# Side-chain swaps in a nanobody against a VOC family protein

The target was a VOC family protein from Paenibacillaceae: MATNPTGKTIPIFPCRSIDEQVEFYQALGFELTYRQARPNVYACVRHRITELHFFVLKQLEPSASYSMCYVSVPDVDDVYREFRERLKKACGKIPVKGFPRITKLNDLVEDRRFNLVDPAGNYLIIGQRHAVPKSIAGGPNEAERPTKFAVAYETAYKLTYGKEDHAQAARVLDLVLGKSAEASAPLRYKAFVLRADIAVSMDDPQLAKRYIGEAERLPLSAEEREEASAAADRLEELKSSWA

The starting binder was this nanobody, numbered sequentially along its chain: DVQLVESGGGLVQAGGSLRLSCAASGFDVSRHAVYWGRQAPGKGREWVSGIGGILGNTAYASSVKGRFTISRDNAKNTLYLQMNNLKPEDTALYYCVKPPQYESEDEGYLNDLDYWGQGTQVTVSS

Computed backbone of the complex, before any changes:
Amino acid sequence: MATNPTGKTIPIFPCRSIDEQVEFYQALGFELTYRQARPNVYACVRHRITELHFFVLKQLEPSASYSMCYVSVPDVDDVYREFRERLKKACGKIPVKGFPRITKLNDLVEDRRFNLVDPAGNYLIIGQRHAVPKSIAGGPNEAERPTKFAVAYETAYKLTYGKEDHAQAARVLDLVLGKSAEASAPLRYKAFVLRADIAVSMDDPQLAKRYIGEAERLPLSAEEREEASAAADRLEELKSSWA
Amino acid sequence: DVQLVESGGGLVQAGGSLRLSCAASGFDVSRHAVYWGRQAPGKGREWVSGIGGILGNTAYASSVKGRFTISRDNAKNTLYLQMNNLKPEDTALYYCVKPPQYESEDEGYLNDLDYWGQGTQVTVSS
């Protein structure tokens, strides 16, 4: 028996302006494959990761949108690199807030992902599923009780990158940052970088610079620096995007 | 090559009905907007009705709304116009039109960049 064809989902998203939307996706390397003006304004774009269609909703407010889709890709790092390079070329810098924007690439329990938010506020959640859910300790002998600092860090991380609830993330993280004596140096470093990232997202540049400074003043061994390498990369991105 | 071949025209009494057909080739009517237009003798071209690609949204000129129905048969790659309650002012050469693949948002457009059929004559007697 020949294999049955599988279904394919093509998201159809609203926008205020087809021209604005098409220009954005073309800048990311999408190909415009169709555009009509009558009887209704509609456009189709295609990329190796997905096909997208758009229609006009003239009274759309991007900040009130909750339109989204998850795009599962075999190599999320490759897509992230491509989109960041293209956005920097098109915009002069990588947009980290507003519409459009691209968020940090993050390793979560179920997948490695980032969000691409277009000019209309539509979310493309682009991810690569782990073959086995991420787990640090699998057996009782390897399990350790997480510290209050570690729990707050993980909670703030999820609030920041999963929900983009920066105000709540800041509140959670601030409960532990003043009492960091029990946290390992790499964990403290990660927390300072996360807090700086939150401050950038909340348009608080003085606070962001303060926590960047806190992170840079932490002495890390070569092993500790490797453990926190993703946070160090993010720190450099925050510094380079900072005017 | 894009080809559009219209049929189904003829002479009909006022109040009567006709169904026009447009056999399309060179493109997929399910994936592209297609229009009906008409031209009365000595008059300019008039957009009558359109059906959108993909989702099949329809629109009608005010002069025919409620009387005409556009449809398509995707398996036959064919566009239809059902015309009811015909009036003498509906007398015209009717043609189907395929706009370019990348249509702009400009208004009112039966222009030289479109692909046109040769048309089928509809004559409505009083």

Every structure described here, and every gain, loss or neutral effect, was computed rather than measured.

## CDR3 against the target's L32–Y34 strand

For binding to the target, Y102->F was predicted to be beneficial. The binder's Y102, in CDR3, lay against target residues L32, T33 and Y34, and phenylalanine kept the same neighbours. The swap removed only a hydroxyl, so the ring was probably the useful part, and a less polar ring may have been easier to bury beside a leucine and a tyrosine. This mutant became the parent sequence, the design on which further swaps were made and against which they were judged.

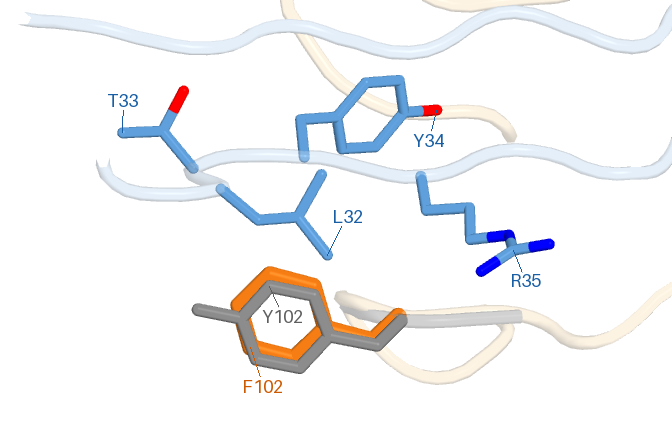
Y102->F beside target L32, T33, Y34 and R35, with the old side chain in gray, the new one in orange and the target's residues in blue. Throughout, dashed lines are the polar contacts of just the one model drawn; the text counts only contacts that most of the models share.

## CDR2 and CDR1 near target Q36, P39 and Y34

Modelled against the target, mutant G52->S gave a large loss in affinity. The binder's G52, in CDR2, had only grazed target Q36 and P39, whereas serine rested against P39. That contact alone did not explain the loss. Glycine fits tight spaces and adopts backbone angles that other residues resist, and either property may have mattered. G52 stayed.

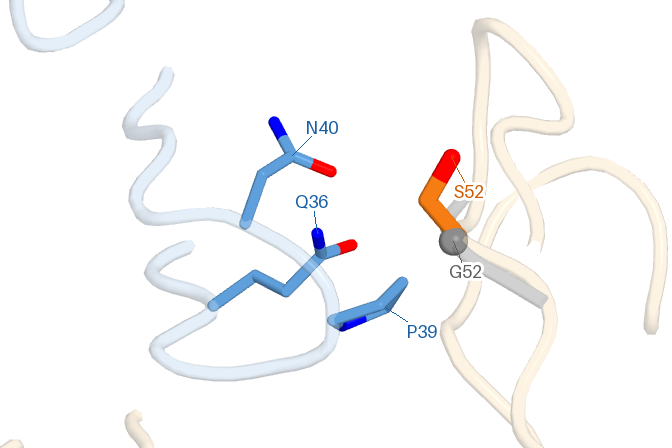
G52->S with target Q36, P39 and N40.

The R31->N mutant was predicted to engage the target about as strongly as the parent sequence did. At this CDR1 position, arginine and asparagine both just brushed target Y34, suggesting that the long, positive side chain had contributed little. The binder's E105 also came close to the similarly negative target D19, with no evident net cost. The swap was not kept.

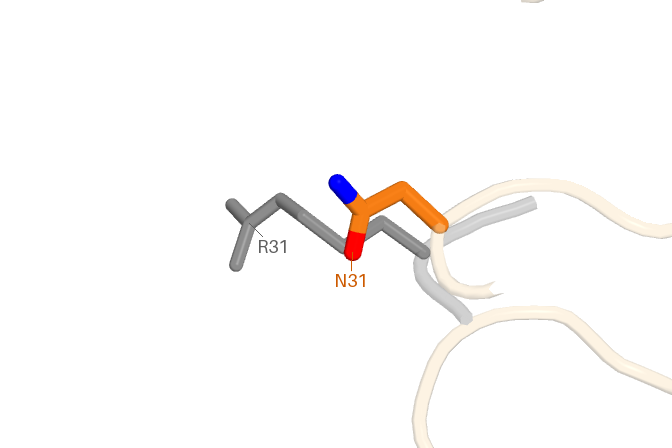
R31->N, with no target residue near enough to be drawn.

## CDR3 along the target's backbone

Compared with the parent sequence, the binder carrying Q101->Y showed a loss of predicted affinity. The binder's Q101 had formed a backbone-to-backbone hydrogen bond with target R35, while its side chain bonded to the backbone of target T33. Tyrosine preserved the first and lost the second, probably because its rigid ring could not place a donor where the glutamine amide had been. The binder's E103 also lost a hydrogen bond to the backbone of target R38, and its E105 again approached target D19. Q101 was retained.

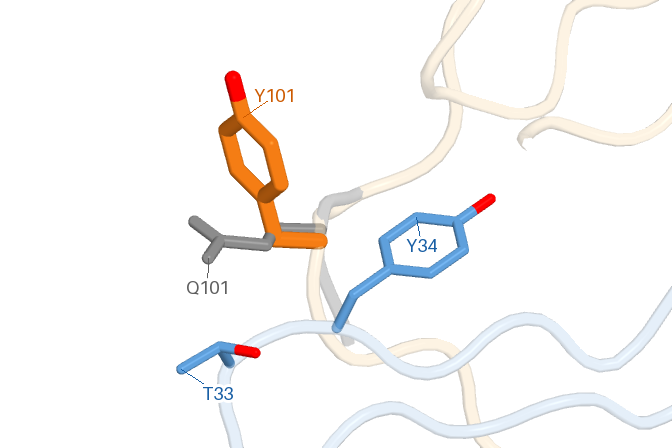
Q101->Y next to target T33 and Y34.

E103->F was very harmful to computed binding. The binder's E103 had paired its backbone with that of target R35, leaned on Q36 and A37, and hydrogen-bonded to the backbone of A37 and R38. A carboxylate is well suited to accepting bonds from exposed backbone NH groups in a loop, which a phenyl ring cannot replace. The mutant could not be placed reliably on the target, so this explanation rested on the old contacts alone. The swap was dropped.

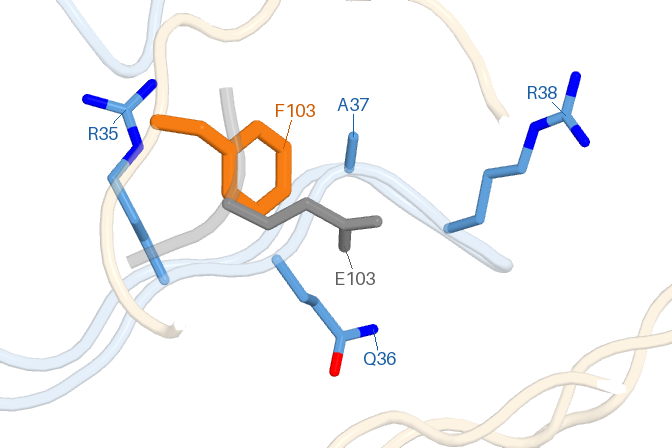
E103->F with target R35, Q36, A37 and R38.

## CDR1 and CDR2 around target Q36

Mutant A33->T, assessed against the target, came out with a large predicted loss in affinity. The binder's A33, in CDR1, sat against target Q36 and used its backbone to hydrogen-bond to target Y34. Threonine kept that bond and added others to target Y34, Q36 and the backbone of R38. Meanwhile, the binder's I54 left target H53 and met Y34 and C44. A branched side chain may have forced the surrounding interface to shift, at a cost the new bonds did not repay. A33 stayed.

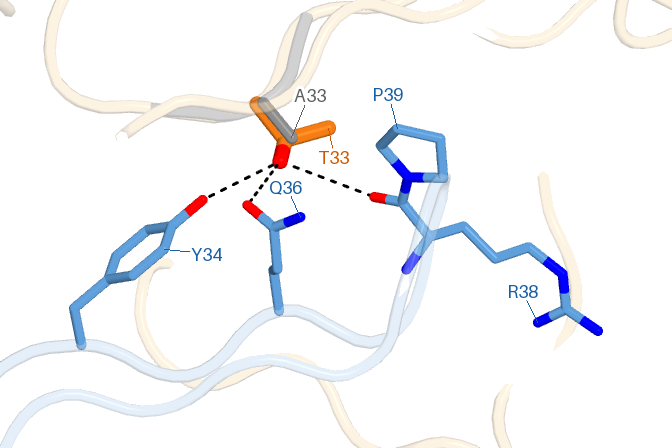
A33->T among target Y34, Q36, R38 and P39.

In the model, the G52->D mutant engaged the target less strongly than the parent sequence did. Where glycine had made almost no contact, aspartate pressed against target P39 and hydrogen-bonded to Q36 and N40. Elsewhere, the binder's N57 lost its contact with target N40, its I54 traded target H53 for Y34, and its E105 formed a salt bridge with target R35 while nearing D19. The new polar bonds may explain why aspartate cost less than the smaller serine, but glycine still fared best and was kept.

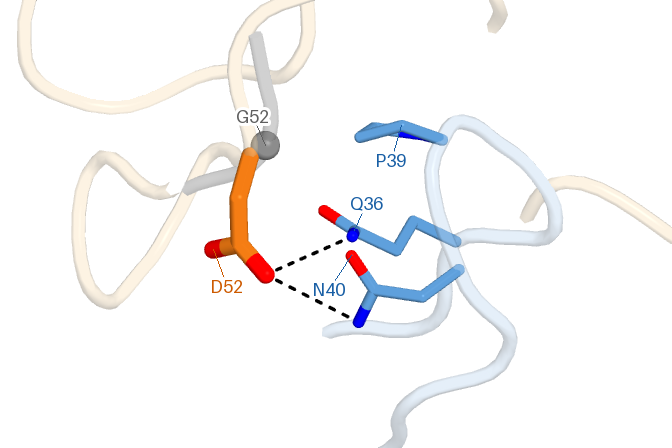
G52->D beside target Q36, P39 and N40.

## Along the strand from target L32 to the P39 loop

Relative to the parent sequence, the binder carrying F102->N showed a large loss of modelled affinity. The phenylalanine ring had spanned target L32, T33 and Y34, but asparagine reached only L32. The binder's I54 also slid from target H53 toward Y34 and C44, and its E105 approached target D19. Together with the earlier tyrosine comparison, this suggested that the patch favored a broad, nonpolar surface over a short, polar amide. F102 remained.

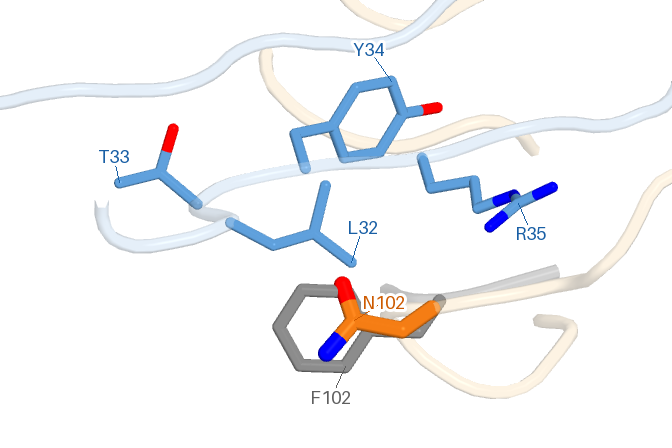
F102->N alongside target L32, T33, Y34 and R35.

For binding to the target, G52->Y was predicted to be very harmful. In place of glycine's light touch on target Q36 and P39, there was no trustworthy bound arrangement to inspect. A bulky ring plausibly had no room here. With serine and aspartate also unfavorable, the position appeared to prefer having no side chain, and the parent sequence was left unchanged.

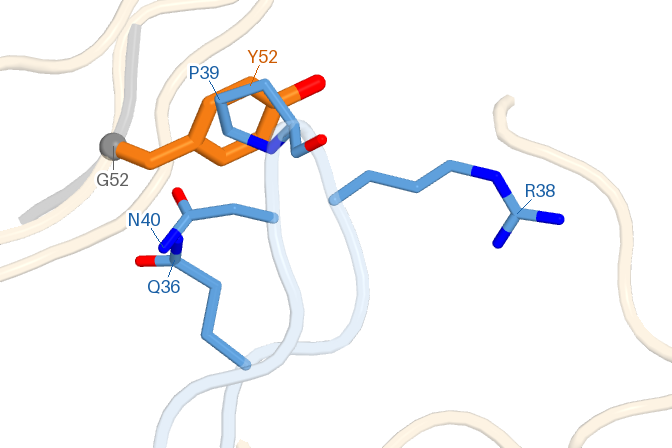
G52->Y laid onto the earlier design's pose, with target Q36, R38, P39 and N40.

Modelled against the target, mutant A33->Q gave a steep loss in affinity. Alanine's methyl group had nestled against target Q36, while the glutamine mutant yielded no dependable complex. Both threonine and glutamine are larger and more polar than alanine, so limited space was a likely cause, although these swaps did not separate size from polarity. Alanine was kept.

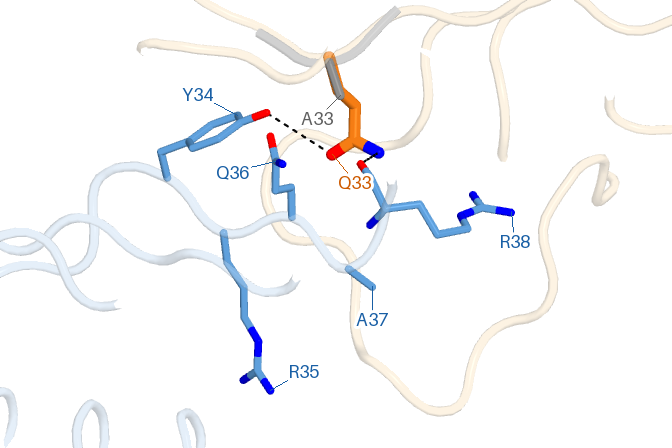
A33->Q with the target stretch from Y34 to R38.

## CDR2 on the target's Y42 and H53

The I54->F mutant was predicted to engage the target more strongly than the parent sequence did. The binder's I54, in CDR2, had rested on target Y42 and H53. Phenylalanine held those contacts and extended to target Y34 and C44, covering more of this aromatic-rich strand surface. In earlier mutants, isoleucine had gained Y34 or C44 only while giving up H53, so the wider, flat ring seemed able to span a patch that isoleucine could not. This mutant, carrying Y102->F + I54->F, became the parent sequence.

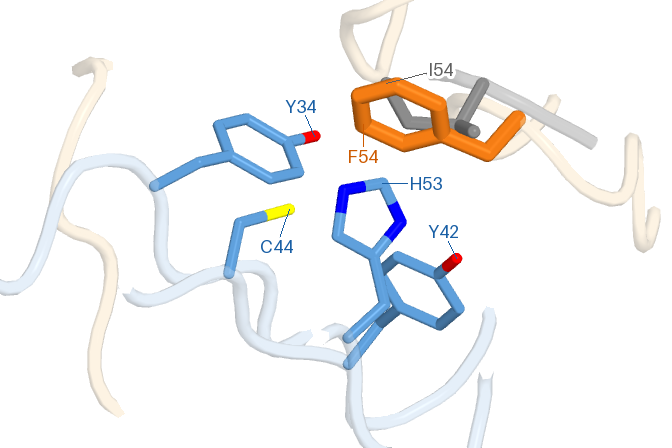
I54->F among target Y34, Y42, C44 and H53.

## Around the target's R38 and P39

Compared with the new parent sequence, the binder carrying Y35->R showed essentially no change in predicted affinity. The binder's Y35, in CDR1, had lain against target R38, and the new arginine hydrogen-bonded to that residue's backbone instead. The backbone of binder E105 gained a bond to target R38, while binder A59 lost contact with target P39. These gains and losses may have cancelled out. The swap was not carried forward.

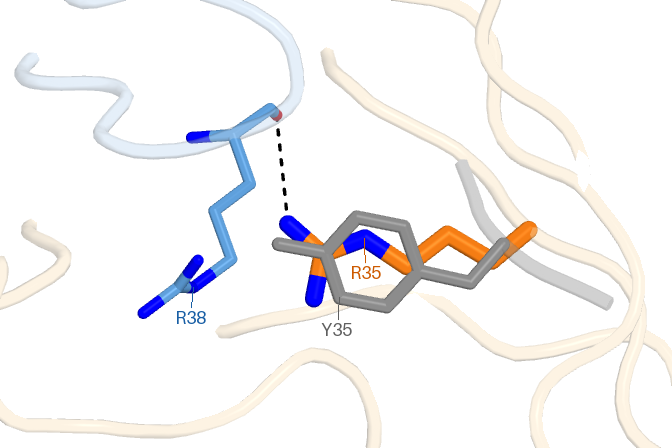
The binder's Y35->R swap next to target R38.

T58->K was largely inconsequential for computed binding. Threonine and lysine at this CDR2 position each only skimmed target P39, so the added length and charge apparently found no partner. T58 stayed.

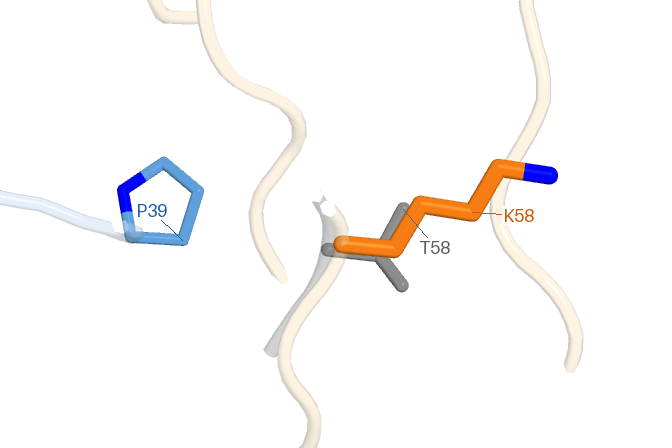
T58->K near target P39.

Mutant G108->D, assessed against the target, gave about the same predicted affinity as the parent sequence. The binder's G108, in CDR3, had made only glancing contact with target R38, and aspartate made no persistent contact with the target. Placing a negative charge near an arginine was not enough to create a salt bridge, and the swap was set aside.

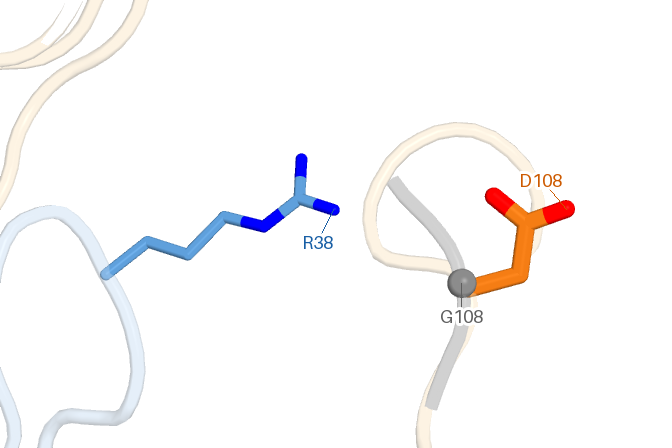
G108->D with target R38.

The Y109->W mutant was expected to engage the target about as strongly as the parent sequence did. Either ring at this CDR3 position lay against target R38, a natural pairing because arginine's flat, positive end interacts well with aromatic faces. The larger ring found no new partner, and the backbone of binder E103 lost a hydrogen bond to target R35. Y109 was retained.

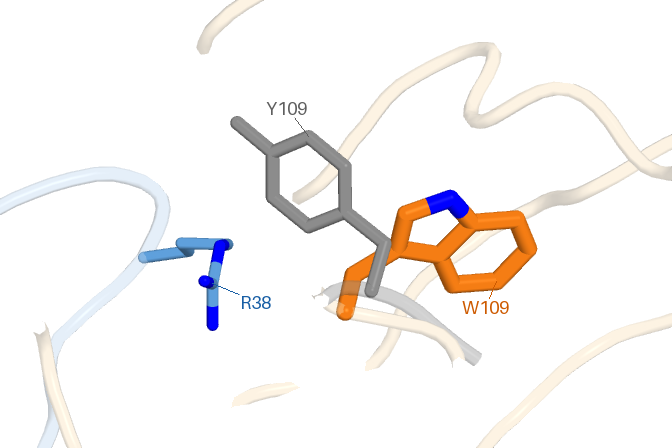
Y109->W beside target R38.

## The whole interface

The best design carried Y102->F + I54->F. It was predicted to bind far better than the starting nanobody, and its interface was modelled with confidence.

Its sequence was: DVQLVESGGGLVQAGGSLRLSCAASGFDVSRHAVYWGRQAPGKGREWVSGIGGFLGNTAYASSVKGRFTISRDNAKNTLYLQMNNLKPEDTALYYCVKPPQFESEDEGYLNDLDYWGQGTQVTVSS

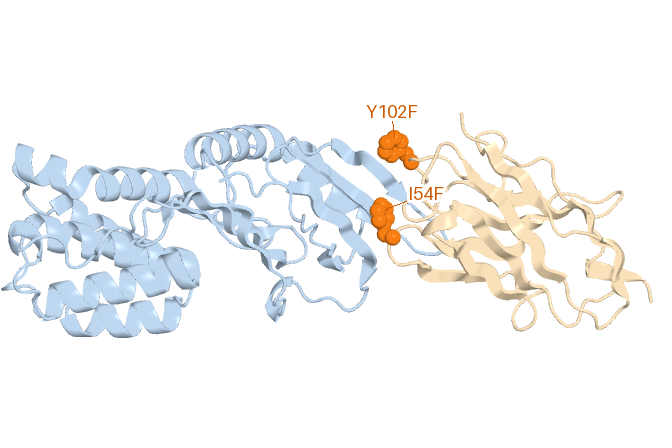
The whole final complex, with the target in pale blue, the binder in pale orange and the side chains that differ from the start as orange spheres.

The predictions favored nonpolar aromatic rings on the target's exposed strands: phenylalanine at binder position 102 over target L32, T33 and Y34, and at binder position 54 over target Y34, Y42, C44 and H53. They also favored polar side chains able to hydrogen-bond to the target's backbone, namely glutamine at binder position 101 and glutamate at 103. Near target Q36 they preferred the smallest residues, the binder's A33 and G52, even when a replacement offered extra hydrogen bonds.

Binder positions 31, 35, 58, 108 and 109 each tolerated the one swap tried, without benefit. The changes that the predictions argued against were larger side chains at binder positions 33 and 52, aromatic rings in place of the hydrogen-bonding residues at 101 and 103, and a short, polar side chain at 102.